Side-chain swaps in a nanobody against tRNA(adenine(34)) deaminase

The target is tRNA(adenine(34)) deaminase: MDKFMQAAIDQARQGLAAGGIPIGSVLVKDGQIVGVGHNRRVQDGDPITHAEIDCLRRAGRIGSYRGTTLYSTLMPCYLCAGAVVQFGIKRVLAGESQTFSGAREFMEHHGVEVIDLNLSECQTMMREFIAQKPELWYEDIGQL

The starting nanobody, numbered sequentially rather than by an antibody scheme: EVQLVESGGGLVQAGGSLRLSCVASGIITDKTILAWYRQPPGNERDWVATIDGSSTYYADSVKGRFTVSRDNAKNTLYLQMNSLEPEDTATYYCWDLLKTIWGQGTLVTVSS

Folding the sequences together gives this model.
């Protein structure tokens, strides 16, 4: 298991335990985690704070995002992919994309290296959440 | 380099209690995110509990029975395990999220 993806999974589990959608992210610079986050739609009533956005907010003003890698347990959506492209993050690792295909092509078109790890742990975590609380998931992806 | 050393495992009867400790060789602060995982014999490693600042989070299978806590002055993470069941039998690991390091593990065996 990639140790940074493990840390992103821990964020997803933390979010789930707090009642939210189990998606987690970490931002890595120079081999060090500089930001962590999880989806906060349910916990904070904040529809736009996806895991990646929370991660960037908690990283704070680090100057430049160049040379960083974003790890997310799920392929980033268009909202989060826009932040990736806007801030010049050139490398993204996704835990899985089977439950949500995300904005992979958009990021790749803008020169982002996107790696899908296709992890069964990430897939299982999302599938179990969707089975239990499908309305929360479809709301988050604009498909109610 | 920071090392994590777990202790407090052992054999206990069902319904009993144990307290696990994880001592870090480095400094623990309120920014440190620490977790307990467990690996049952022949199974995958499962998340148990996380402490992040003053907030604690638990897997459904242990909620109400296990309590995670820490003492930053002693660089120590704790897991208080109550009402133990045979299904709690596992090697328990501590994990420092930000430093991405695992402890060596401590074995807990719960007999029926």
């Amino acid at each position: 298991m990639d140790k940074f993806m493990q840390a992103a999974i821990d964020q997803a589990r933390q979010g789930l335990a707090a009642g939210g959608i189990p998606i987690g992210s970490v931002l890595v610079k120079d081999g060090q985690i500089v930001g962590v986050g999880h989806n906060r739609r349910v916990q904070d009533g904040d529809p736009i704070t996806h895991a990646e956005i929370d991660c960037l907010r908690r990283a704070g003003r680090i100057g430049s995002y160049r040379g960083t890698t974003l790890y997310s347990t799920l392929m980033p959506c268009y909202l989060c992919a826009g932040a990736v492209v806007q801030f010049g993050i050139k490398r993204v690792l996704a835990g899985e994309s089977q439950t949500f295909s995300g904005a992979r092509e958009f990021m790749e078109h803008h020169g982002v290296e996107v790696i899908d790890l296709n992890l069964s742990e990430c897939q299982t975590m999302m599938r179990e959440f969707i089975a239990q609380k499908p309305e929360l998931w479809y709301e988050d992806i604009g498909q109610l | 380099e920071v090392q994590l050393v777990e202790s407090g495992g052992g054999l206990v009867q069902a319904g009993g209690s144990l307290r696990l400790s994880c001592v870090a060789s480095g400094i623990i602060t309120d920014k440190t995110i620490l977790a307990w995982y467990r690996q049952p014999p022949g199974n995958e490693r499962d998340w148990v509990a996380t402490i992040d600042g003053s907030s604690t989070y638990y897997a459904d299978s242990v909620k109400g029975r296990f309590t995670v806590s820490r003492d930053n002055a002693k660089n120590t993470l704790y897991l208080q395990m109550n009402s133990l069941e045979p299904e709690d039998t596992a090697t328990y690991y501590c994990w420092d999220l930000l430093k991405t390091i695992w402890g060596q593990g401590t074995l807990v065996t719960v007999s029926s």

All structures and binding effects described here are computed predictions, and none comes from an experiment.

Candidate 1. The binder receives Tyr58His in CDR2 and Leu98Tyr in CDR3. Tyr58 only grazes target Ala17, while Leu98 rests against target Ile33. The pair is predicted to be affinity-enhancing, and this candidate becomes the incumbent, the design to beat. His58 remains peripheral, but Tyr98 covers both target Ile33 and Val36. A broad ring plausibly suits this hydrophobic stretch of strand better than leucine does, although neither swap is tested alone.

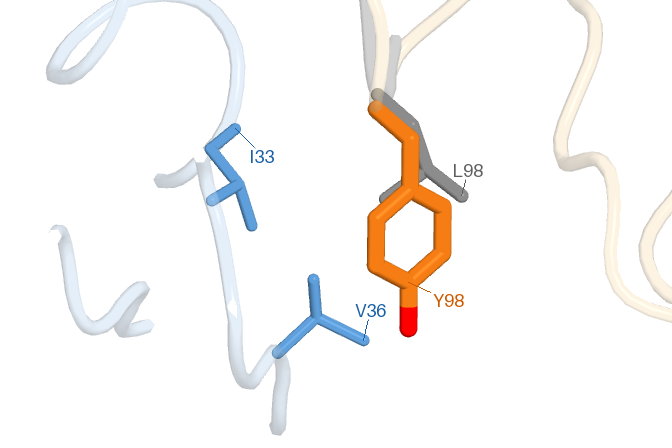
Leu98Tyr beside target Ile33 and Val36, with the old side chain in gray, the new one in orange and target residues in blue. The close-ups each come from a single predicted structure, whose polar contacts are dashed; the discussion ignores those that don't recur across predictions.

Candidate 2. Ile33Phe changes a binder CDR1 residue that brushes target Gln11, Val36 and Arg58, and Leu97Tyr changes a CDR3 residue seated against target Ala7 and Asp10. With both installed, the nanobody is expected to prove a far inferior binder, so the incumbent stays. No reliable bound arrangement emerges. One possibility is that the aromatic rings need more room than the target helix leaves them.

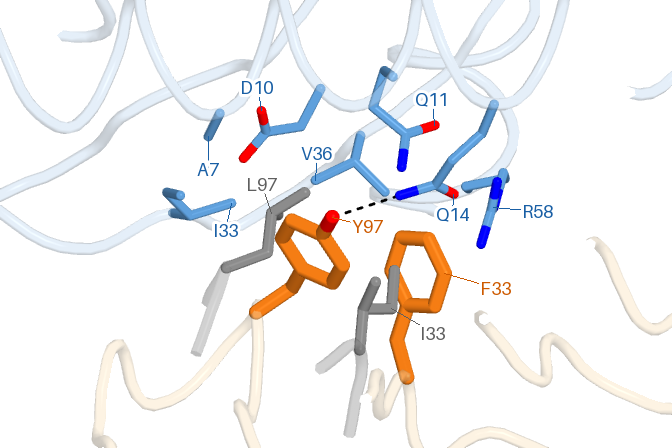
Binder swaps Leu97Tyr and Ile33Phe, with target Ala7, Asp10, Gln11, Val36 and Arg58.

Candidate 3. Asp52Ser and Tyr57Ser both fall in CDR2. Binder Asp52 hydrogen-bonds to target Gln14 and forms a salt bridge with target Arg58, while Tyr57 lies across target Gln14, Ala17 and Ala18. The prediction is that these swaps render the binder far less potent at binding than the incumbent. The candidate cannot be placed with confidence. Serine offers neither a negative charge nor a broad surface, so two supports probably disappear together.

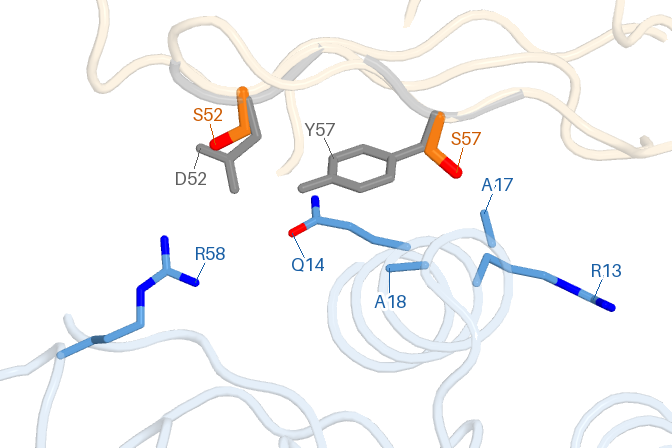
Tyr57Ser and Asp52Ser laid onto the earlier design's pose, near target Gln14, Ala17, Ala18 and Arg58.

Candidate 4. Tyr57Gln replaces the ring lying on target Gln14, Ala17 and Ala18, and Thr100Tyr replaces a CDR3 threonine nestled against target Lys3, Phe4 and Ile33. This variant's modelled affinity sinks far below the incumbent's. Its position on the target is uncertain, leaving no new contacts to read. Losing a flat packing surface at 57, adding bulk at 100, or both could be responsible.

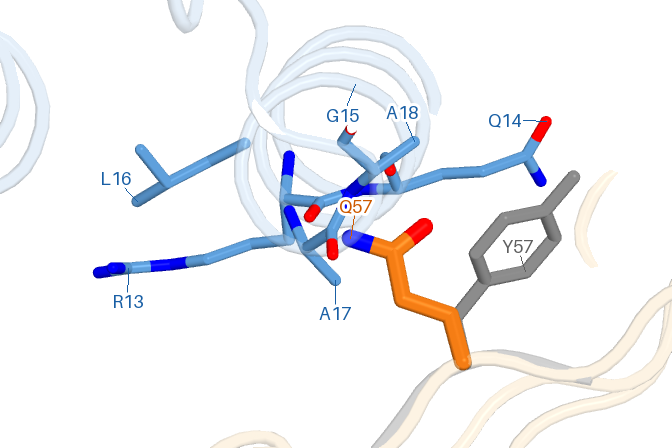
Tyr57Gln superimposed on the earlier design's pose, alongside target residues Arg13 through Ala18.

Candidate 5. Two binder tyrosines change through Tyr57Phe and Tyr98Ala. The first meets target Gln14, Ala17 and Ala18, and the second covers target Ile33 and Val36. The predicted effect is that binding gets much weaker. No dependable complex is obtained. Alanine is probably too short to cover the hydrophobic strand, but a cost from removing the hydroxyl at 57 cannot be excluded.

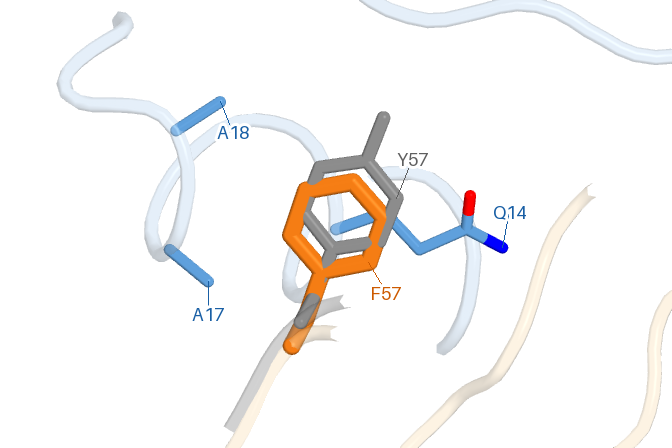
Tyr57Phe with target Gln14, Ala17 and Ala18.

Candidate 6. Thr50Asp and Thr100Asp introduce two carboxylates. Binder Thr50 only skims target Gln14, whereas Thr100 sits against target Lys3, Phe4 and Ile33. The computed annotation for this pair is strongly affinity-reducing. The binder finds no convincing placement. Although target Lys3 offers a positive charge, burying aspartate means stripping away its water, a cost that may go unpaid at either position.

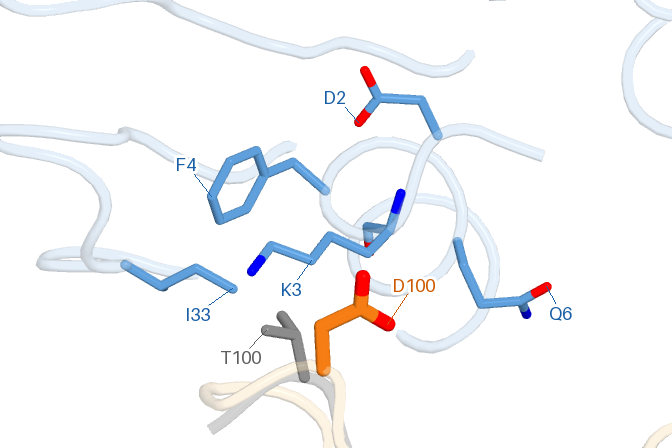
Thr100Asp laid onto the earlier design's pose, among target Asp2, Lys3, Phe4, Gln6 and Ile33.

Candidate 7. Tyr98Phe alters the ring on target Ile33 and Val36, and Thr100Ala shortens the side chain on target Lys3, Phe4 and Ile33. With these installed, the nanobody is predicted to be a far inferior binder. Phe98 keeps both partners, but Ala100 retains only Lys3. Around target Asp10, binder Tyr37 loses its packing and Trp95 its hydrogen bond, while Thr50 gains a hydrogen bond. The penalty may reflect this wider rearrangement as well as the local trimming.

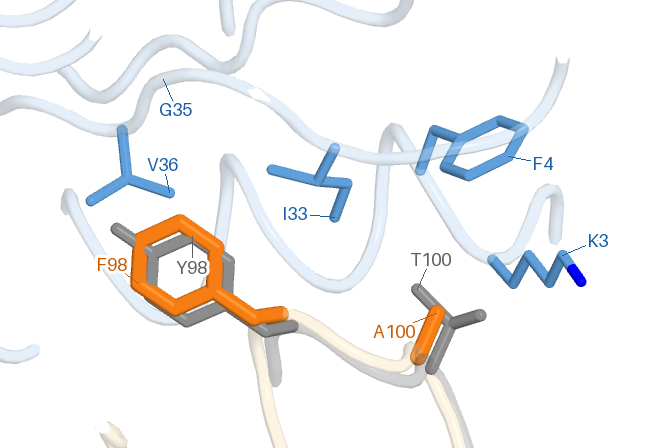
Tyr98Phe and Thr100Ala with target Lys3, Phe4, Ile33 and Val36.

Candidate 8. Tyr57His and Tyr98Phe exchange one ring for another at two sites, the first facing target Gln14, Ala17 and Ala18, the second target Ile33 and Val36. In the model, they leave the binder much less potent at binding than the incumbent. The bound geometry is unresolved, so contacts cannot explain the drop. Aromatic character alone seems insufficient at one or both sites, where tyrosine's size or hydroxyl may matter.

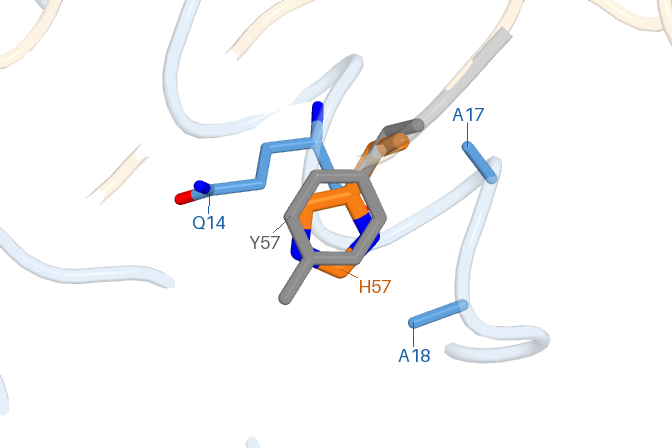
Tyr57His next to target Gln14, Ala17 and Ala18.

Candidate 9. Thr32Ser changes a CDR1 residue with no lasting target contact. Asp52Glu lengthens the acid that lies against target Gln14, hydrogen-bonds to it and pairs with target Arg58. The variant's predicted affinity rises above the incumbent's, and both swaps carry forward. Glu52 keeps the hydrogen bond and salt bridge but no longer packs against Gln14, and Ser32 stays off the target. The extra methylene may let the carboxylate reach its partners more comfortably, though the contacts show no clear gain.

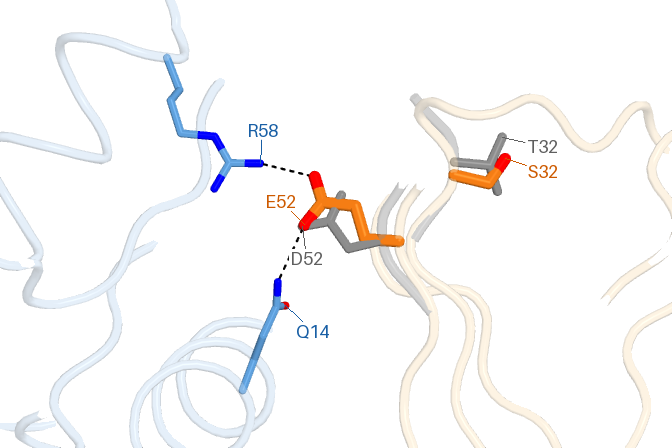
Asp52Glu and Thr32Ser, shown with target Gln14 and Arg58.

Candidate 10. Thr50Gly removes a CDR2 side chain that lightly brushes target Gln14, and Lys99Arg exchanges a CDR3 residue that has no steady partner on the target. The expected effect is that binding gets much stronger, making this the new incumbent. Neither new residue holds a target contact. However, binder framework residue Trp47 now packs against target Gln14, while Thr100 loses touch with target Ile33. Glycine may clear room for the helix to settle against Trp47, but an indirect contribution from Arg99 remains possible.

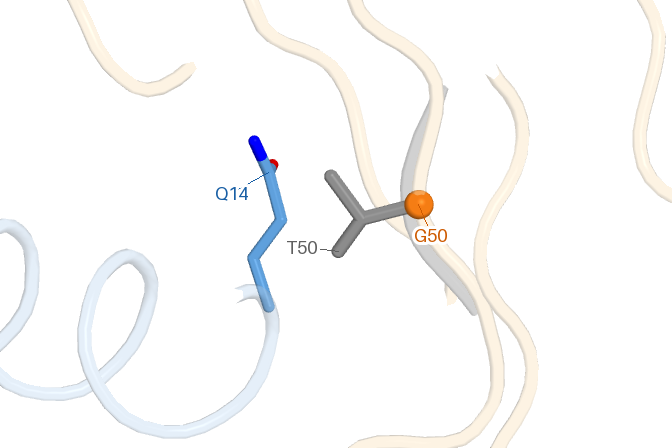
Thr50Gly near target Gln14.

Candidate 11. Leu97Phe and Thr100His put rings into CDR3, where Leu97 touches target Ala7 and Asp10 and Thr100 touches target Lys3 and Phe4. The prediction marks the pair as strongly affinity-reducing. The binder docks differently: Phe97 meets target Leu16, Met125, Glu128 and Phe129 and makes a backbone hydrogen bond to Gln132, while His100 hydrogen-bonds to target Glu128 and Gln132. The rings may fit the original site poorly, and fresh contacts elsewhere need not signal an improvement.

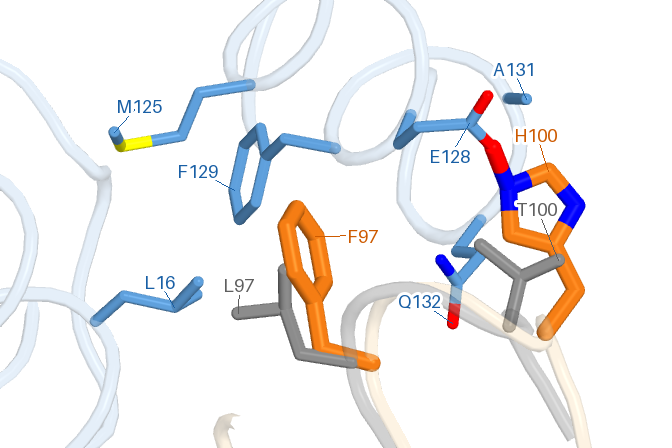
Leu97Phe and Thr100His with the old binder laid onto the new pose, near target Leu16, Met125, Glu128, Phe129 and Gln132.

Candidate 12. Tyr57Gln and Thr100Gln replace residues that now rest on target Gln14 and Ala18, and on target Lys3 and Phe4, respectively. Carrying both, the nanobody is expected to prove a much poorer binder. Gln57 contacts target Ala17 and Ala18 and hydrogen-bonds to the latter's backbone, and Gln100 adds target Ile33. Binder Trp47 gains a hydrogen bond to target Asp10, and Leu97 reaches target Ile33. Yet target Gln14 loses both its packing with position 57 and its hydrogen bond to Glu52, which may outweigh those gains.

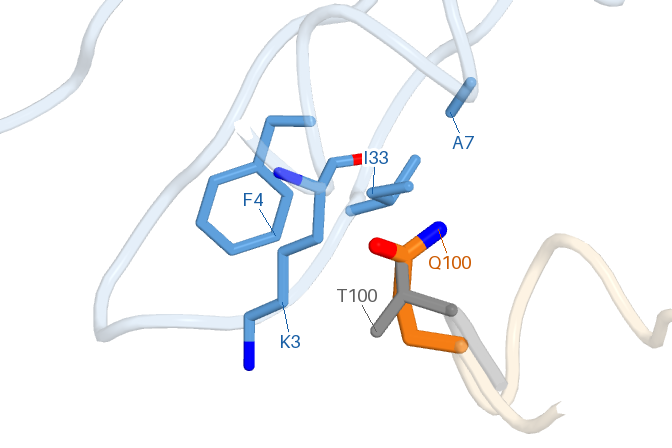
Thr100Gln among target Lys3, Phe4, Ala7 and Ile33.

Candidate 13. His58Tyr restores the starting residue at a position grazing target Ala17, and Thr100Ala trims the side chain on target Lys3 and Phe4. Together they are predicted to leave the binder about equally potent at binding, and the incumbent is retained. Tyr58 still only grazes Ala17, Ala100 gives up Phe4, and binder Leu97 picks up target Gln11. Position 58 appears permissive, and threonine at 100 dispensable here. The drop in candidate 7 may therefore involve Tyr98Phe or that earlier background.

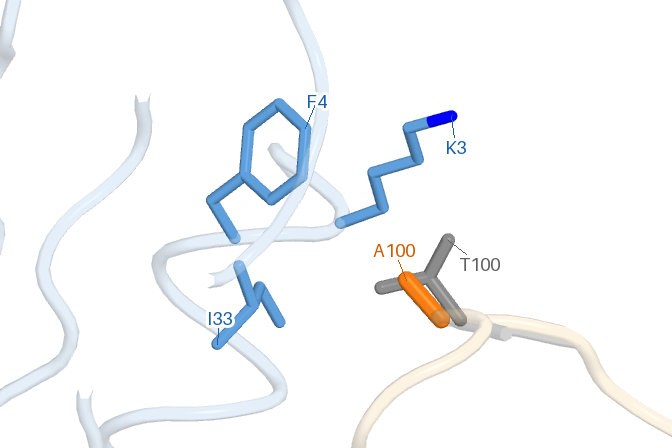
Thr100Ala beside target Lys3, Phe4 and Ile33.

Candidate 14. Tyr57Ser shrinks the residue on target Gln14 and Ala18, while Thr100Trp enlarges the one on target Lys3 and Phe4. The variant's computed affinity falls far below the incumbent's. No trustworthy binding arrangement results. As in candidate 4, ring loss at 57 coincides with added bulk at 100, so lost packing and crowding are both plausible and cannot be separated.

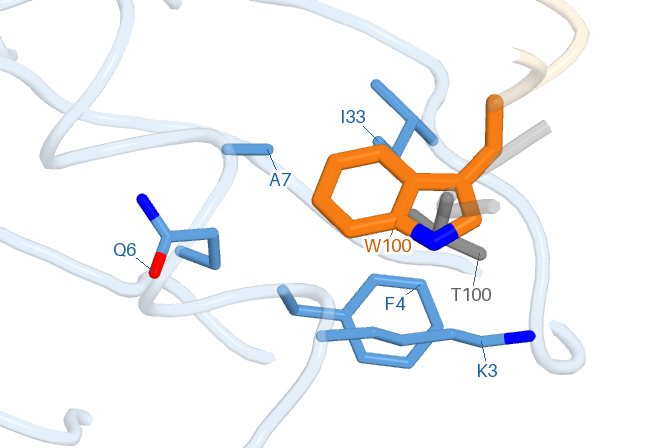
Thr100Trp with target Lys3, Phe4, Gln6, Ala7 and Ile33.

Candidate 15. Glu52Asn replaces the acid bonded to target Gln14 and Arg58, and Tyr98Leu returns the residue covering target Ile33 and Val36 to its starting identity. The modelled effect is that binding gets weaker. Asn52 hydrogen-bonds to and packs against Gln14 but forms no salt bridge. Leu98 reaches only target Ile33, although the binder's own Ile33 now meets target Val36. The missing charge pair and reduced strand coverage could each contribute.

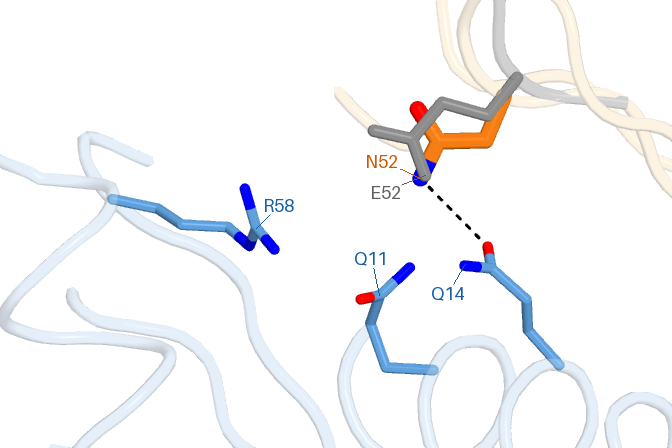
Glu52Asn near target Gln11, Gln14 and Arg58.

Candidate 16. Tyr98Met changes the ring on target Ile33 and Val36, and Thr100Gly removes the side chain on target Lys3 and Phe4. The predicted annotation is affinity-reducing, so the incumbent stands. Met98 holds only target Ile33, and Gly100 scarcely reaches target Lys3. Thinner packing at both positions is a likely cause, and glycine may also loosen the loop.

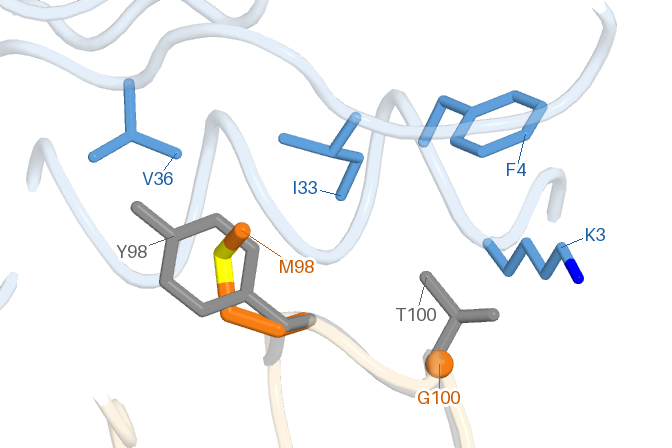
Tyr98Met and Thr100Gly with target Lys3, Phe4, Ile33 and Val36.

The best design overall is candidate 10, which carries Thr32Ser, Thr50Gly, Asp52Glu, Tyr58His, Leu98Tyr and Lys99Arg. Its interface is modelled with confidence, and it is predicted to bind far better than the starting nanobody.

Its sequence is: EVQLVESGGGLVQAGGSLRLSCVASGIITDKSILAWYRQPPGNERDWVAGIEGSSTYHADSVKGRFTVSRDNAKNTLYLQMNSLEPEDTATYYCWDLYRTIWGQGTLVTVSS

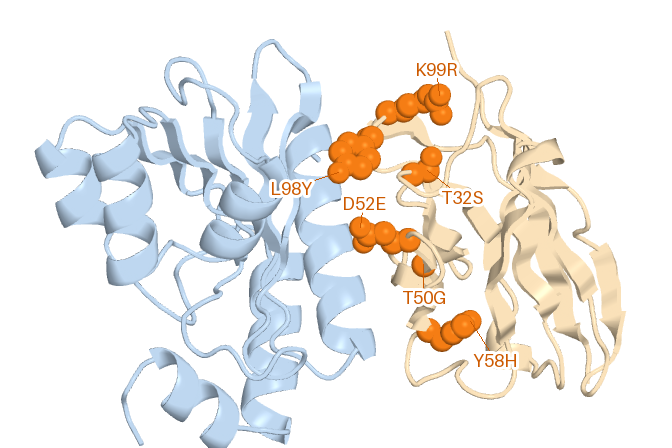
The whole final complex, with the target in pale blue, the binder in pale orange and side chains that differ from the start as orange spheres.

The predictions favor a binder that covers the target helix from Lys3 to Ala18 using both framework and loops. Binder Tyr37 hydrogen-bonds to target Gln6 and Asp10, Trp47 lies on target Arg13, Gln14 and Ala17, and Trp95 and Trp102 meet target Gln6, though none of these four is tested by a swap. In CDR2, the favored combination is glutamate at 52 for target Gln14 and Arg58, tyrosine at 57 for target Gln14 and Ala18, and glycine at 50, whose benefit is seen only alongside Arg99. In CDR3, it is leucine at 97 against target Ala7 and Asp10, tyrosine at 98 across target Ile33 and Val36, and a small neutral residue, threonine or perhaps alanine, at 100 near target Lys3.

The predictions disfavor candidates that replace Tyr57 or Tyr98, neutralize position 52, put a ring at 97, or bring bulk or negative charge to 100. Because every swap comes paired with another, these preferences are firmer for the combinations than for any single residue.